An exposed stretch of β-strands poses an awkward chemical problem: a binder has to satisfy backbone hydrogen-bonding groups while accommodating aromatic, acidic and basic side chains at close quarters. Here the strands belong to a DUF5666 domain-containing protein from Hyalangium minutum, and the binder is a nanobody. All structures and changes in binding below come from computation, not measurement.

Target sequence: MGPGSVVRQSAPNTEVFQGTLRALEGDRMRMVDANGYVYEFGVGQQTRIMGPEGESVSPQSLREGMPVRIVTQPGGTENEVVTLQAFNPVSASSQ

Starting nanobody: QVQLQESGGGLVQPGGSLRLSCAASGTPLRSGQMGWYRQAPGKERELVASIKNPRGRAYAESVEGRFTISRDNVKNTLYLQMNSLKPEDTAMYYCRDKSSRSWGQGTQVTVSS

Predicted complex (target, then binder):
Amino acid sequence: MGPGSVVRQSAPNTEVFQGTLRALEGDRMRMVDANGYVYEFGVGQQTRIMGPEGESVSPQSLREGMPVRIVTQPGGTENEVVTLQAFNPVSASSQ
Amino acid sequence: QVQLQESGGGLVQPGGSLRLSCAASGTPLRSGQMGWYRQAPGKERELVASIKNPRGRAYAESVEGRFTISRDNVKNTLYLQMNSLKPEDTAMYYCRDKSSRSWGQGTQVTVSS
């Protein structure tokens, strides 16, 4: 990169979690994984909250029970969620 | 070689609190996933809480909101704060370091009126 360019890099030690949304309240969220364990994560103003197509969505559109994919950045400051992608629950009865 | 020593168990009335400690020697705690497990008579050992880094924590649903796992890297000690204890929390509690697959000897928690 030449002088004056800004390069932003992904954190090398990101972690991915999958489960269902249990709660999203203020600066915290909880998720339940497939084994029934409840995970706690910090969320902040830098957290990107996305719908199924990667589109930005409001936190108020999220509901308990939605499948979620969580990316965290364990280095640097804290266990804050970098991205929260929520999906609509899959309906088997819609056949 | 990691050695783990649990302490802080005891007899407590329902609704009471206990704080378990797990002191580690031989290896710093800061780099691995650790957890608290428990085993009640006649049951299989189950994971109660785990911590991978200071803020990456997970809990069994049965203890969510009542138990808190934490780690003090200066003291090389893992903690489990147990509040609002119920008789069904009665068990032998074990600390585990998943990286070395080490277990402690356990500390008994008995919740009885």
């Amino acid at each position: 990169m030449g002088p004056g360019s800004v390069v932003r890099q992904s954190a090398p030690n990101t972690e991915v979690f999958q489960g269902t949304l249990r709660a999203l309240e203020g600066d915290r969220m909880r998720m339940v994984d497939a084994n029934g364990y409840v995970y706690e994560f910090g969320v902040g103003q830098q957290t990107r909250i996305m719908g199924p197509e990667g589109e930005s969505v409001s936190p108020q559109s999220l509901r308990e029970g939605m499948p979620v994919r969580i990316v965290t950045q364990p280095g640097g400051t804290e266990n804050e969620v970098v991205t929260l992608q929520a999906f609509n629950p899959v309906s088997a009865s819609s056949q | 070689q990691v050695q783990l020593q649990e302490s802080g168990g005891g007899l407590v009335q329902p609704g009471g609190s206990l704080r378990l400690s797990c002191a580690a020697s031989g290896t710093p705690l800061r780099s691995g996933q650790m957890g608290w497990y428990r085993q009640a008579p006649g049951k299989e050992r189950e994971l109660v809480a785990s911590i991978k880094n200071p803020r990456g924590r997970a809990y069994a649903e049965s203890v969510e909101g009542r138990f808190t796992i934490s780690r003090d890297n200066v003291k090389n000690t893992l903690y489990l704060q147990m509040n609002s204890l119920k008789p069904e929390d009665t068990a032998m509690y074990y600390c585990r370091d998943k990286s070395s697959r080490s277990w402690g000897q356990g500390t008994q928690v008995t919740v009885s009126s």

Numbering runs sequentially along each chain, with no antibody scheme. At the start, the binder's CDR2 pairs with the target's strand at Val38 and Glu40, while framework Glu61 and Glu64 form salt bridges to target arginines. Every replacement is in the binder, and the starting design is the first lead.

The first variant is Asn53Asp + Arg55Tyr. Both original residues hydrogen-bond to the target's Asn79, Arg55 through a backbone bond. This variant is predicted to bind less avidly than the current lead. Its pose is too uncertain to assign contacts, but adding an acid and removing a base plausibly suits a site with several glutamates poorly.

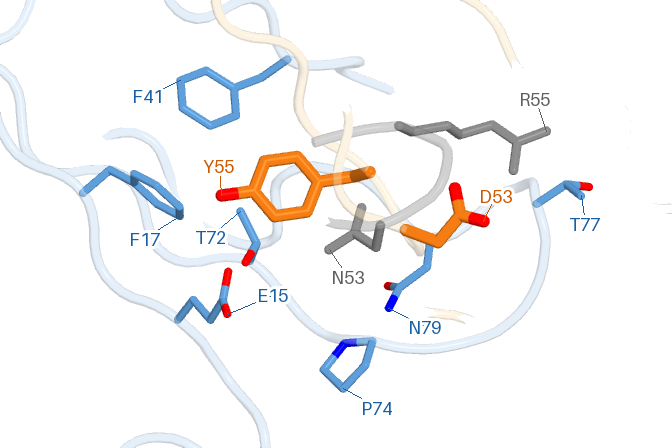
Asn53Asp + Arg55Tyr near target Glu15, Phe17 and Asn79, with old side chains gray, new ones orange and target residues blue. Each close-up shows one of several predicted models, with close polar atoms joined by dashes; the text goes by what most predictions agree on, which may be fewer bonds.

Next is Asn53Val + Ala58Phe + Tyr59Asp. Besides Asn53's bond to target Asn79, this involves Ala58, which rests on target Tyr39, and Tyr59, which pairs backbones with target Val38 and lies against Glu40. Predicted binding is far worse than the current lead's. No reliable pose emerges. An aspartate beside Glu40 is one suspect among three changes.

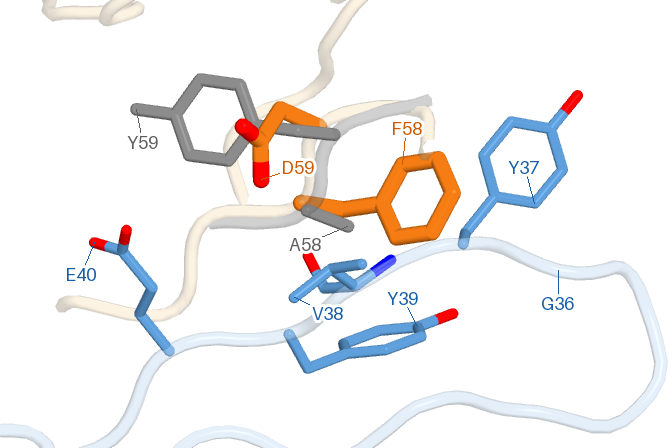
Ala58Phe + Tyr59Asp laid onto the earlier design's pose, beside target Val38, Tyr39 and Glu40.

Tyr59Lys alone changes that same neighbor of target Val38 and Glu40. Were the binder to take it on, the expected result would be a large loss of binding. The model finds no convincing placement. Lysine could in principle pair with Glu40, so the result suggests that the ring matters more than a complementary charge.

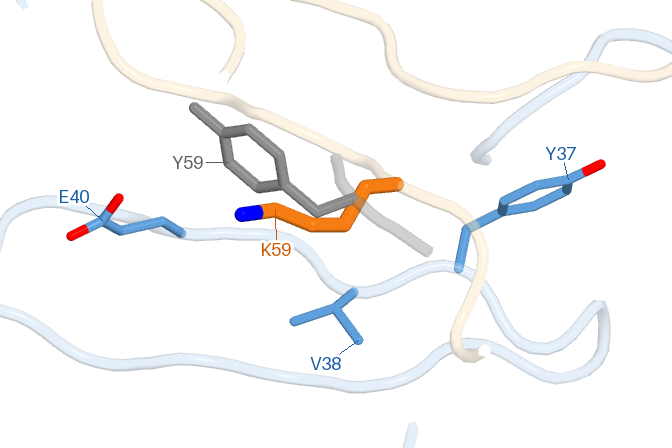
Tyr59Lys beside target Tyr37, Val38 and Glu40.

Asn53Asp + Arg55Lys + Tyr59Phe alters the residues bonded to target Asn79 and the tyrosine against target Glu40. With these replacements, the complex is predicted to be less stable. The pose is again unresolved. Position 55 stays positive this time, which casts suspicion on Asp53, shared with the first variant, without isolating it.

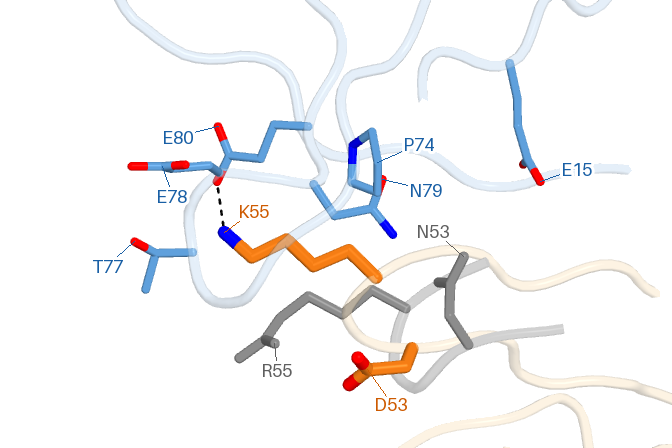
Asn53Asp + Arg55Lys near target Glu15, Glu78 and Asn79.

Ala58Ser + Tyr59Glu changes the residues lying on target Tyr39 and Glu40. The variant is expected to bind far less avidly than the current lead. There is no dependable pose to inspect, though every charged substitute for Tyr59 so far accompanies a large drop, consistent with a need for the ring.

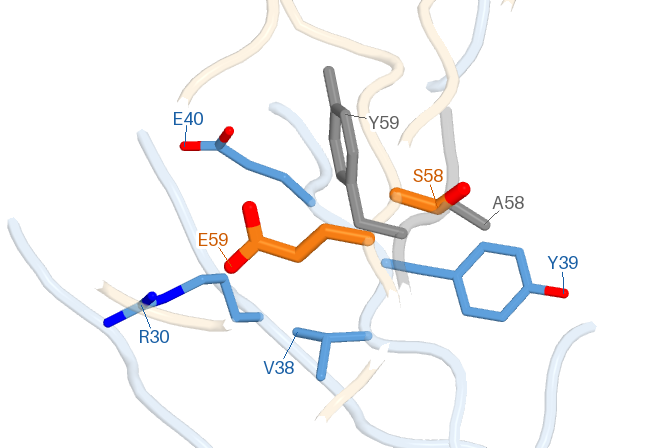
Ala58Ser + Tyr59Glu near target Arg30, Val38, Tyr39 and Glu40.

In Arg55Gly + Gly56Thr + Tyr59Phe, the outgoing Arg55 bonds to target Asn79, Gly56 only grazes it, and Tyr59 contacts target Val38 and Glu40. Modelled binding is better than the current lead's, and all three replacements carry forward. Thr56 now hydrogen-bonds to Asn79, while Gly55 skims target Thr77, Glu78 and Asn79. Phe59 keeps the backbone bond to Val38 but not the Glu40 packing. Shifting the glycine may let the loop turn more comfortably, although no single replacement can claim the gain.

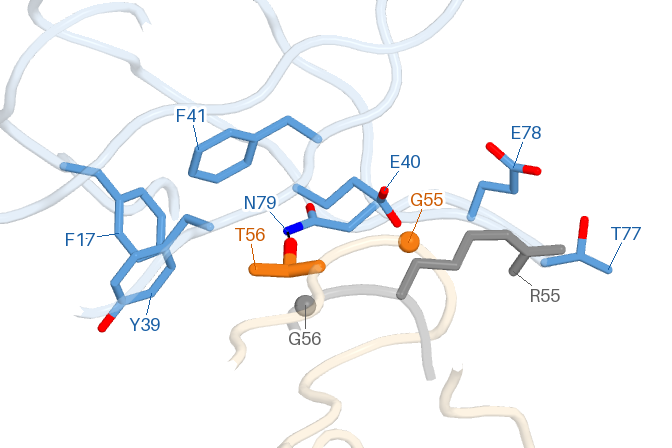
Arg55Gly + Gly56Thr near target Phe41, Thr77, Glu78 and Asn79.

Then comes Arg57Tyr + Ser99Asn. Arg57 pairs backbones with target Glu40 but sits close to the like charge of target Arg28. Ser99, in CDR3, has no lasting target contact. Adopting the pair is predicted to improve binding, so this becomes the current lead. Tyr57 keeps the backbone bond and rests on Glu40, while Asn99 stays uninvolved. Binder Asn53 gains a hydrogen bond to target Glu15, and Thr56 loses its bond to target Asn79. Relief of repulsion plus ring packing is the likeliest explanation.

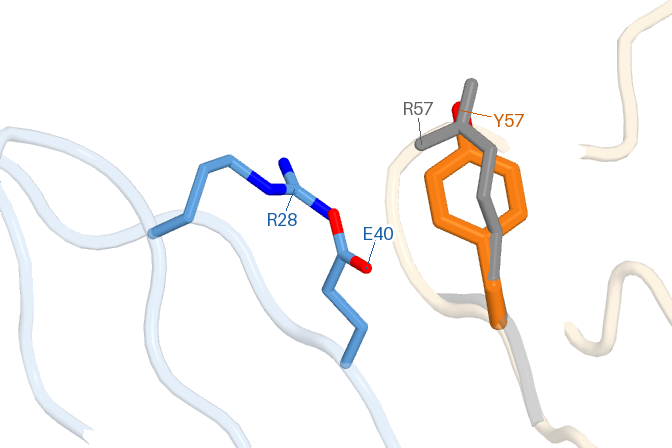
Arg57Tyr beside target Arg28 and Glu40.

Lys52Gly + Tyr57Leu + Phe59Met removes a salt bridge partner of target Glu15 and the rings of the residues paired with target Glu40 and Val38. The resulting complex is predicted to be much less stable. The backbone bonds survive, but the pose shifts and Gly52 holds no steady contact. Binder Asn53 loses target Glu15 and Asn79, and Thr56 leaves target Phe41. Strand pairing apparently cannot make up for so much lost side-chain support.

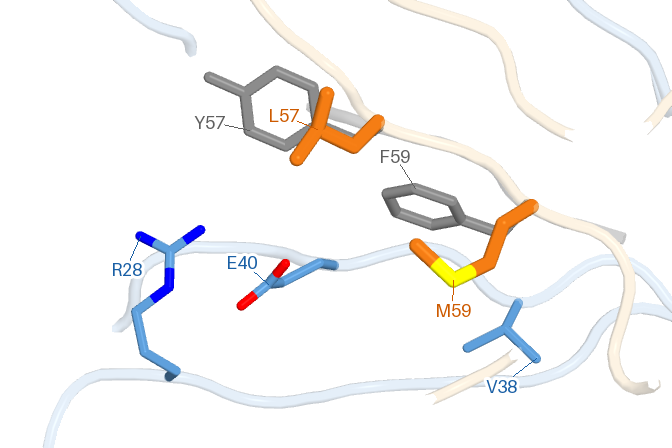
Tyr57Leu + Phe59Met beside target Arg28, Val38 and Glu40.

Asn53Ser + Pro54Thr + Tyr57Lys reworks the loop. Asn53 touches target Glu15 and Asn79, Pro54 rests on target Glu78 and pairs backbones with Asn79, and Tyr57 lies on target Glu40. This variant is predicted to bind about as well as the current lead, which stays. Ser53 disengages and Lys57 keeps only the backbone bond. However, binder Thr54 and Thr56 both hydrogen-bond to Glu15, and Thr56 trades target Phe41 for Tyr39 and Asn79. The new polar network seems to offset the losses.

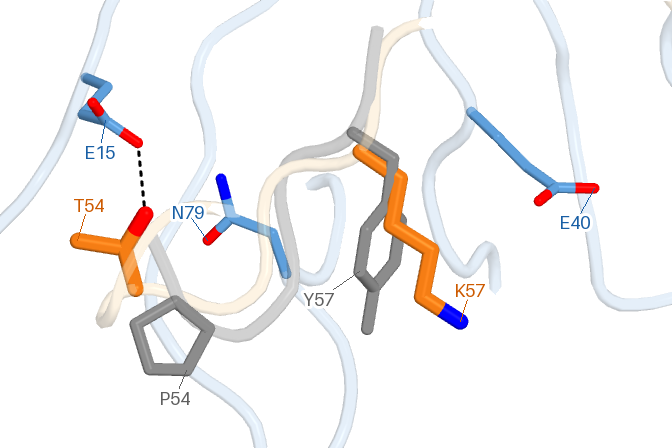
Pro54Thr + Tyr57Lys near target Glu15, Glu40 and Asn79, with the old binder laid onto the new pose.

Asn53Val + Tyr57Asp revisits the residue at target Glu15 and Asn79 and the ring on target Glu40. Computed binding is far worse than the current lead's. The pose moves, Val53 makes no lasting contact, Asp57 loses the strand pairing, and binder Pro54 comes off target Glu78 and Asn79. Valine's side chain cannot hydrogen-bond, and aspartate may be repelled by Glu40.

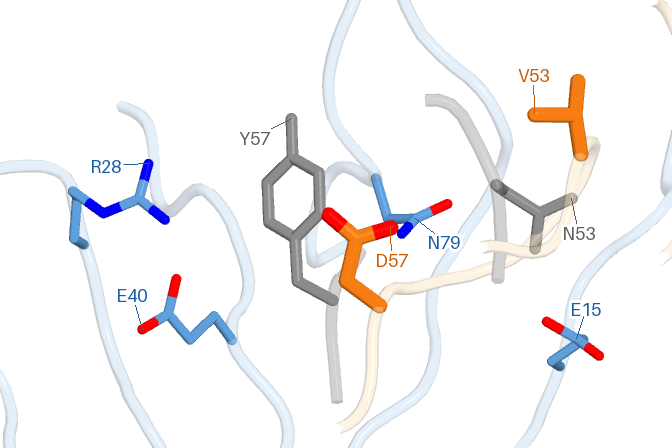
Asn53Val + Tyr57Asp near target Glu15, Arg28, Glu40 and Asn79.

Ala58Ile enlarges the small side chain resting on target Tyr39. Were the binder to take it on, the predicted result would be improved binding, so it joins the current lead. Ile58 reaches both Tyr37 and Tyr39 of the target, although binder Asn53 stops packing on target Asn79. This gain belongs to one replacement: isoleucine probably covers more aromatic surface, and its β-branched shape suits a strand.

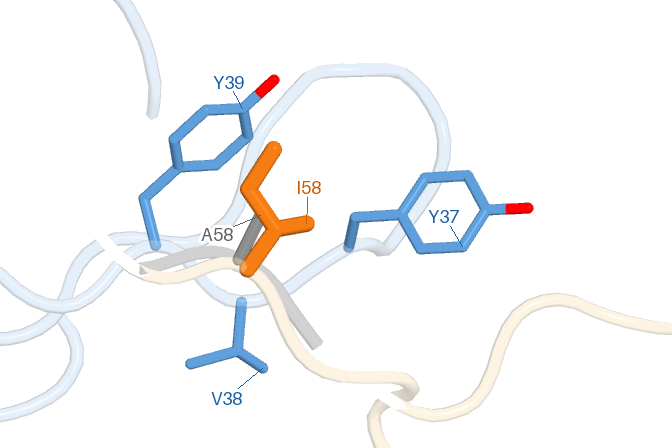
Ala58Ile beside target Tyr37, Val38 and Tyr39.

Asn53Ser + Phe59Tyr changes the residues bonded to target Glu15 and Val38. Assuming the binder acquires both, the complex is expected to be about as stable as before, and the current lead is kept. Ser53 hydrogen-bonds to target Asn79 instead, and Tyr59 preserves the backbone pairing. The hydroxyl at 59 appears to matter little.

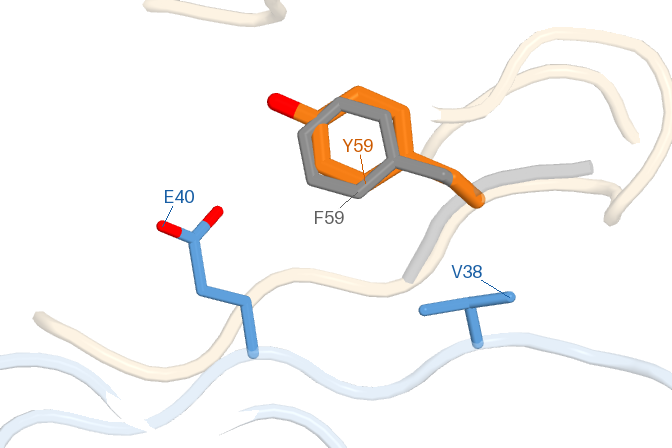
Phe59Tyr beside target Val38 and Glu40.

Gly55Ala + Thr56His + Tyr57Phe is next. In the current lead, Gly55 lightly brushes target Arg28, Glu40 to Gly42, Glu78 and Asn79. Thr56 rests on target Phe41, and Tyr57 on Arg28 while pairing with Glu40. The variant is predicted to bind much less avidly. His56 still meets Phe41 and Phe57 packs on Glu40, but binder Lys52, Asn53 and Pro54 lose target Phe17, Glu15 and Glu78, respectively. Added bulk may be prying the loop away.

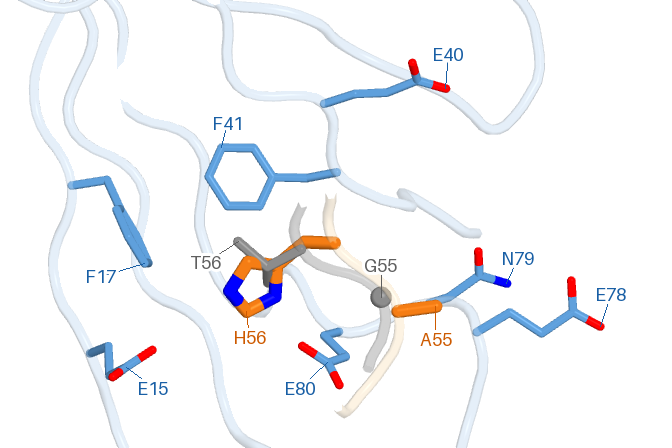
Gly55Ala + Thr56His near target Glu15, Phe17, Phe41 and Glu78.

Gly55Arg + Ile58Leu + Phe59Ala changes that same glycine, the isoleucine on target Tyr37 and Tyr39, and the ring at target Val38. Predicted binding falls far below the current lead's. Arg55 finds a salt bridge to target Asp27 and bonds to Gly42 and Glu80, but approaches the like-charged Arg28. Leu58 and Ala59 retain their predecessors' contacts, while binder Pro54 loses target Glu78 and Asn79. The new bonds seemingly cannot repay a displaced turn, a missing ring, or both.

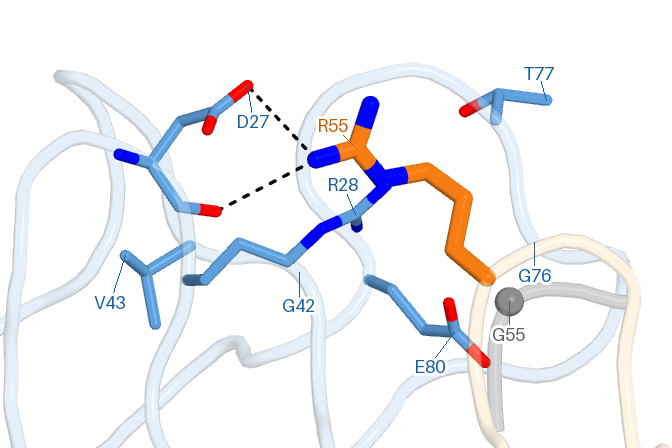
Gly55Arg near target Asp27, Arg28, Gly42 and Glu80.

Gly55Ala + Tyr57Phe + Phe59Val alters the turn glycine, the tyrosine on target Arg28 and the residue paired with target Val38. Taking these on would be expected to cost a great deal of binding. Both strand bonds persist, but Phe57 no longer packs on Arg28. Binder Lys52 leaves target Phe17, and Pro54 loses its bond to target Asn79 while picking up Thr77. Even a methyl at 55 may disturb the turn, though the other replacements could contribute.

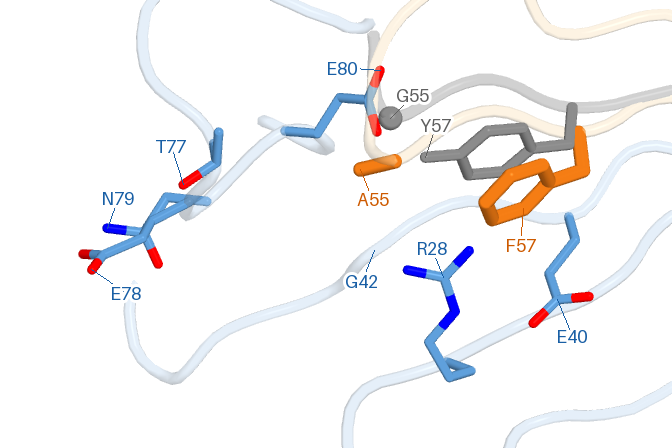
Gly55Ala + Tyr57Phe near target Arg28, Glu40, Thr77 and Asn79.

Gly55Phe + Thr56Glu replaces the glycine skimming the target and the threonine on target Phe41. The modelled complex is much less stable. Phe55 packs on target Thr77 and Glu80. Glu56 keeps Phe41 and makes a backbone bond to Glu80, but its charge lies near both Glu15 and Glu80 of the target. Binder Lys52, Asn53 and Pro54 each lose a contact, so crowding and repulsion probably both count.

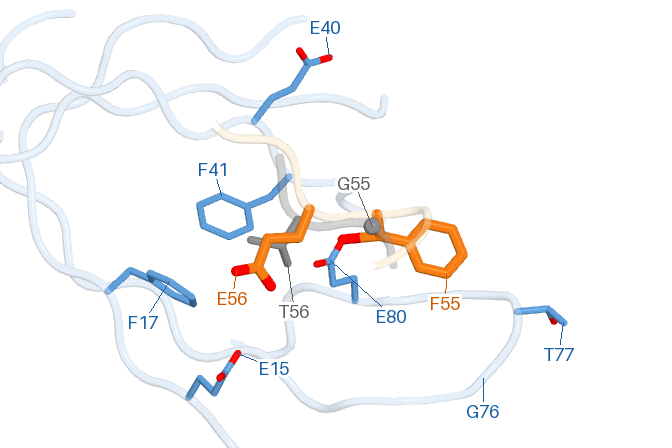
Gly55Phe + Thr56Glu near target Glu15, Phe41, Thr77 and Glu80.

The best design overall carries Arg55Gly + Gly56Thr + Arg57Tyr + Ala58Ile + Tyr59Phe + Ser99Asn. It is predicted to bind far better than the start, with a confidently modelled interface.

Final nanobody: QVQLQESGGGLVQPGGSLRLSCAASGTPLRSGQMGWYRQAPGKERELVASIKNPGTYIFAESVEGRFTISRDNVKNTLYLQMNSLKPEDTAMYYCRDKNSRSWGQGTQVTVSS

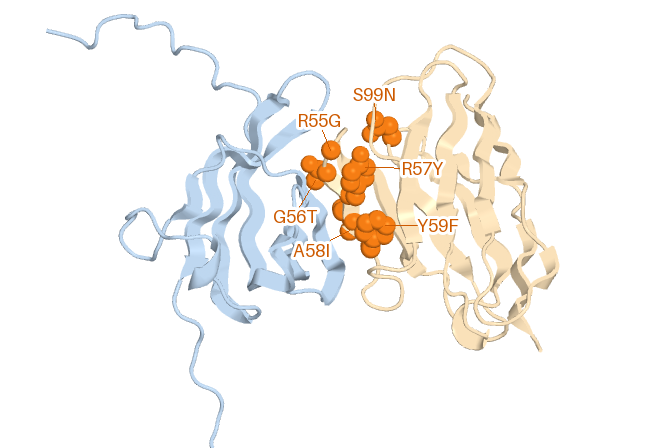
The whole final complex, with the target pale blue, the binder pale orange and side chains that differ from the start as orange spheres.

The predictions favor a CDR2 that pairs its backbone with target Val38 and Glu40 through binder positions 59 and 57. Position 59 does best with Phe or Tyr, and 58 with isoleucine across target Tyr37 and Tyr39. Tyrosine suits 57, beside target Arg28, although lysine is tolerated in one remodelled loop.

In the turn, they favor glycine at 55, threonine at 56 against target Phe41, and a small hydrogen-bonding residue, Asn or Ser, at 53. The best design also keeps Pro54 on target Glu78 and Asn79, and Lys52 on target Glu15 and Phe17. Its framework contributes Leu47 on target Tyr37, and Glu61 and Glu64 at the target's Arg22 and Arg30 patch, none of which is varied here.

The things to avoid are acids at 53, 56, 57 or 59, valine at 53, loss of the ring at 59, and a side chain at 55 once the turn is built around glycine. Most of these warnings rest on combined replacements, so they are less certain than the lone Tyr59Lys and Ala58Ile results.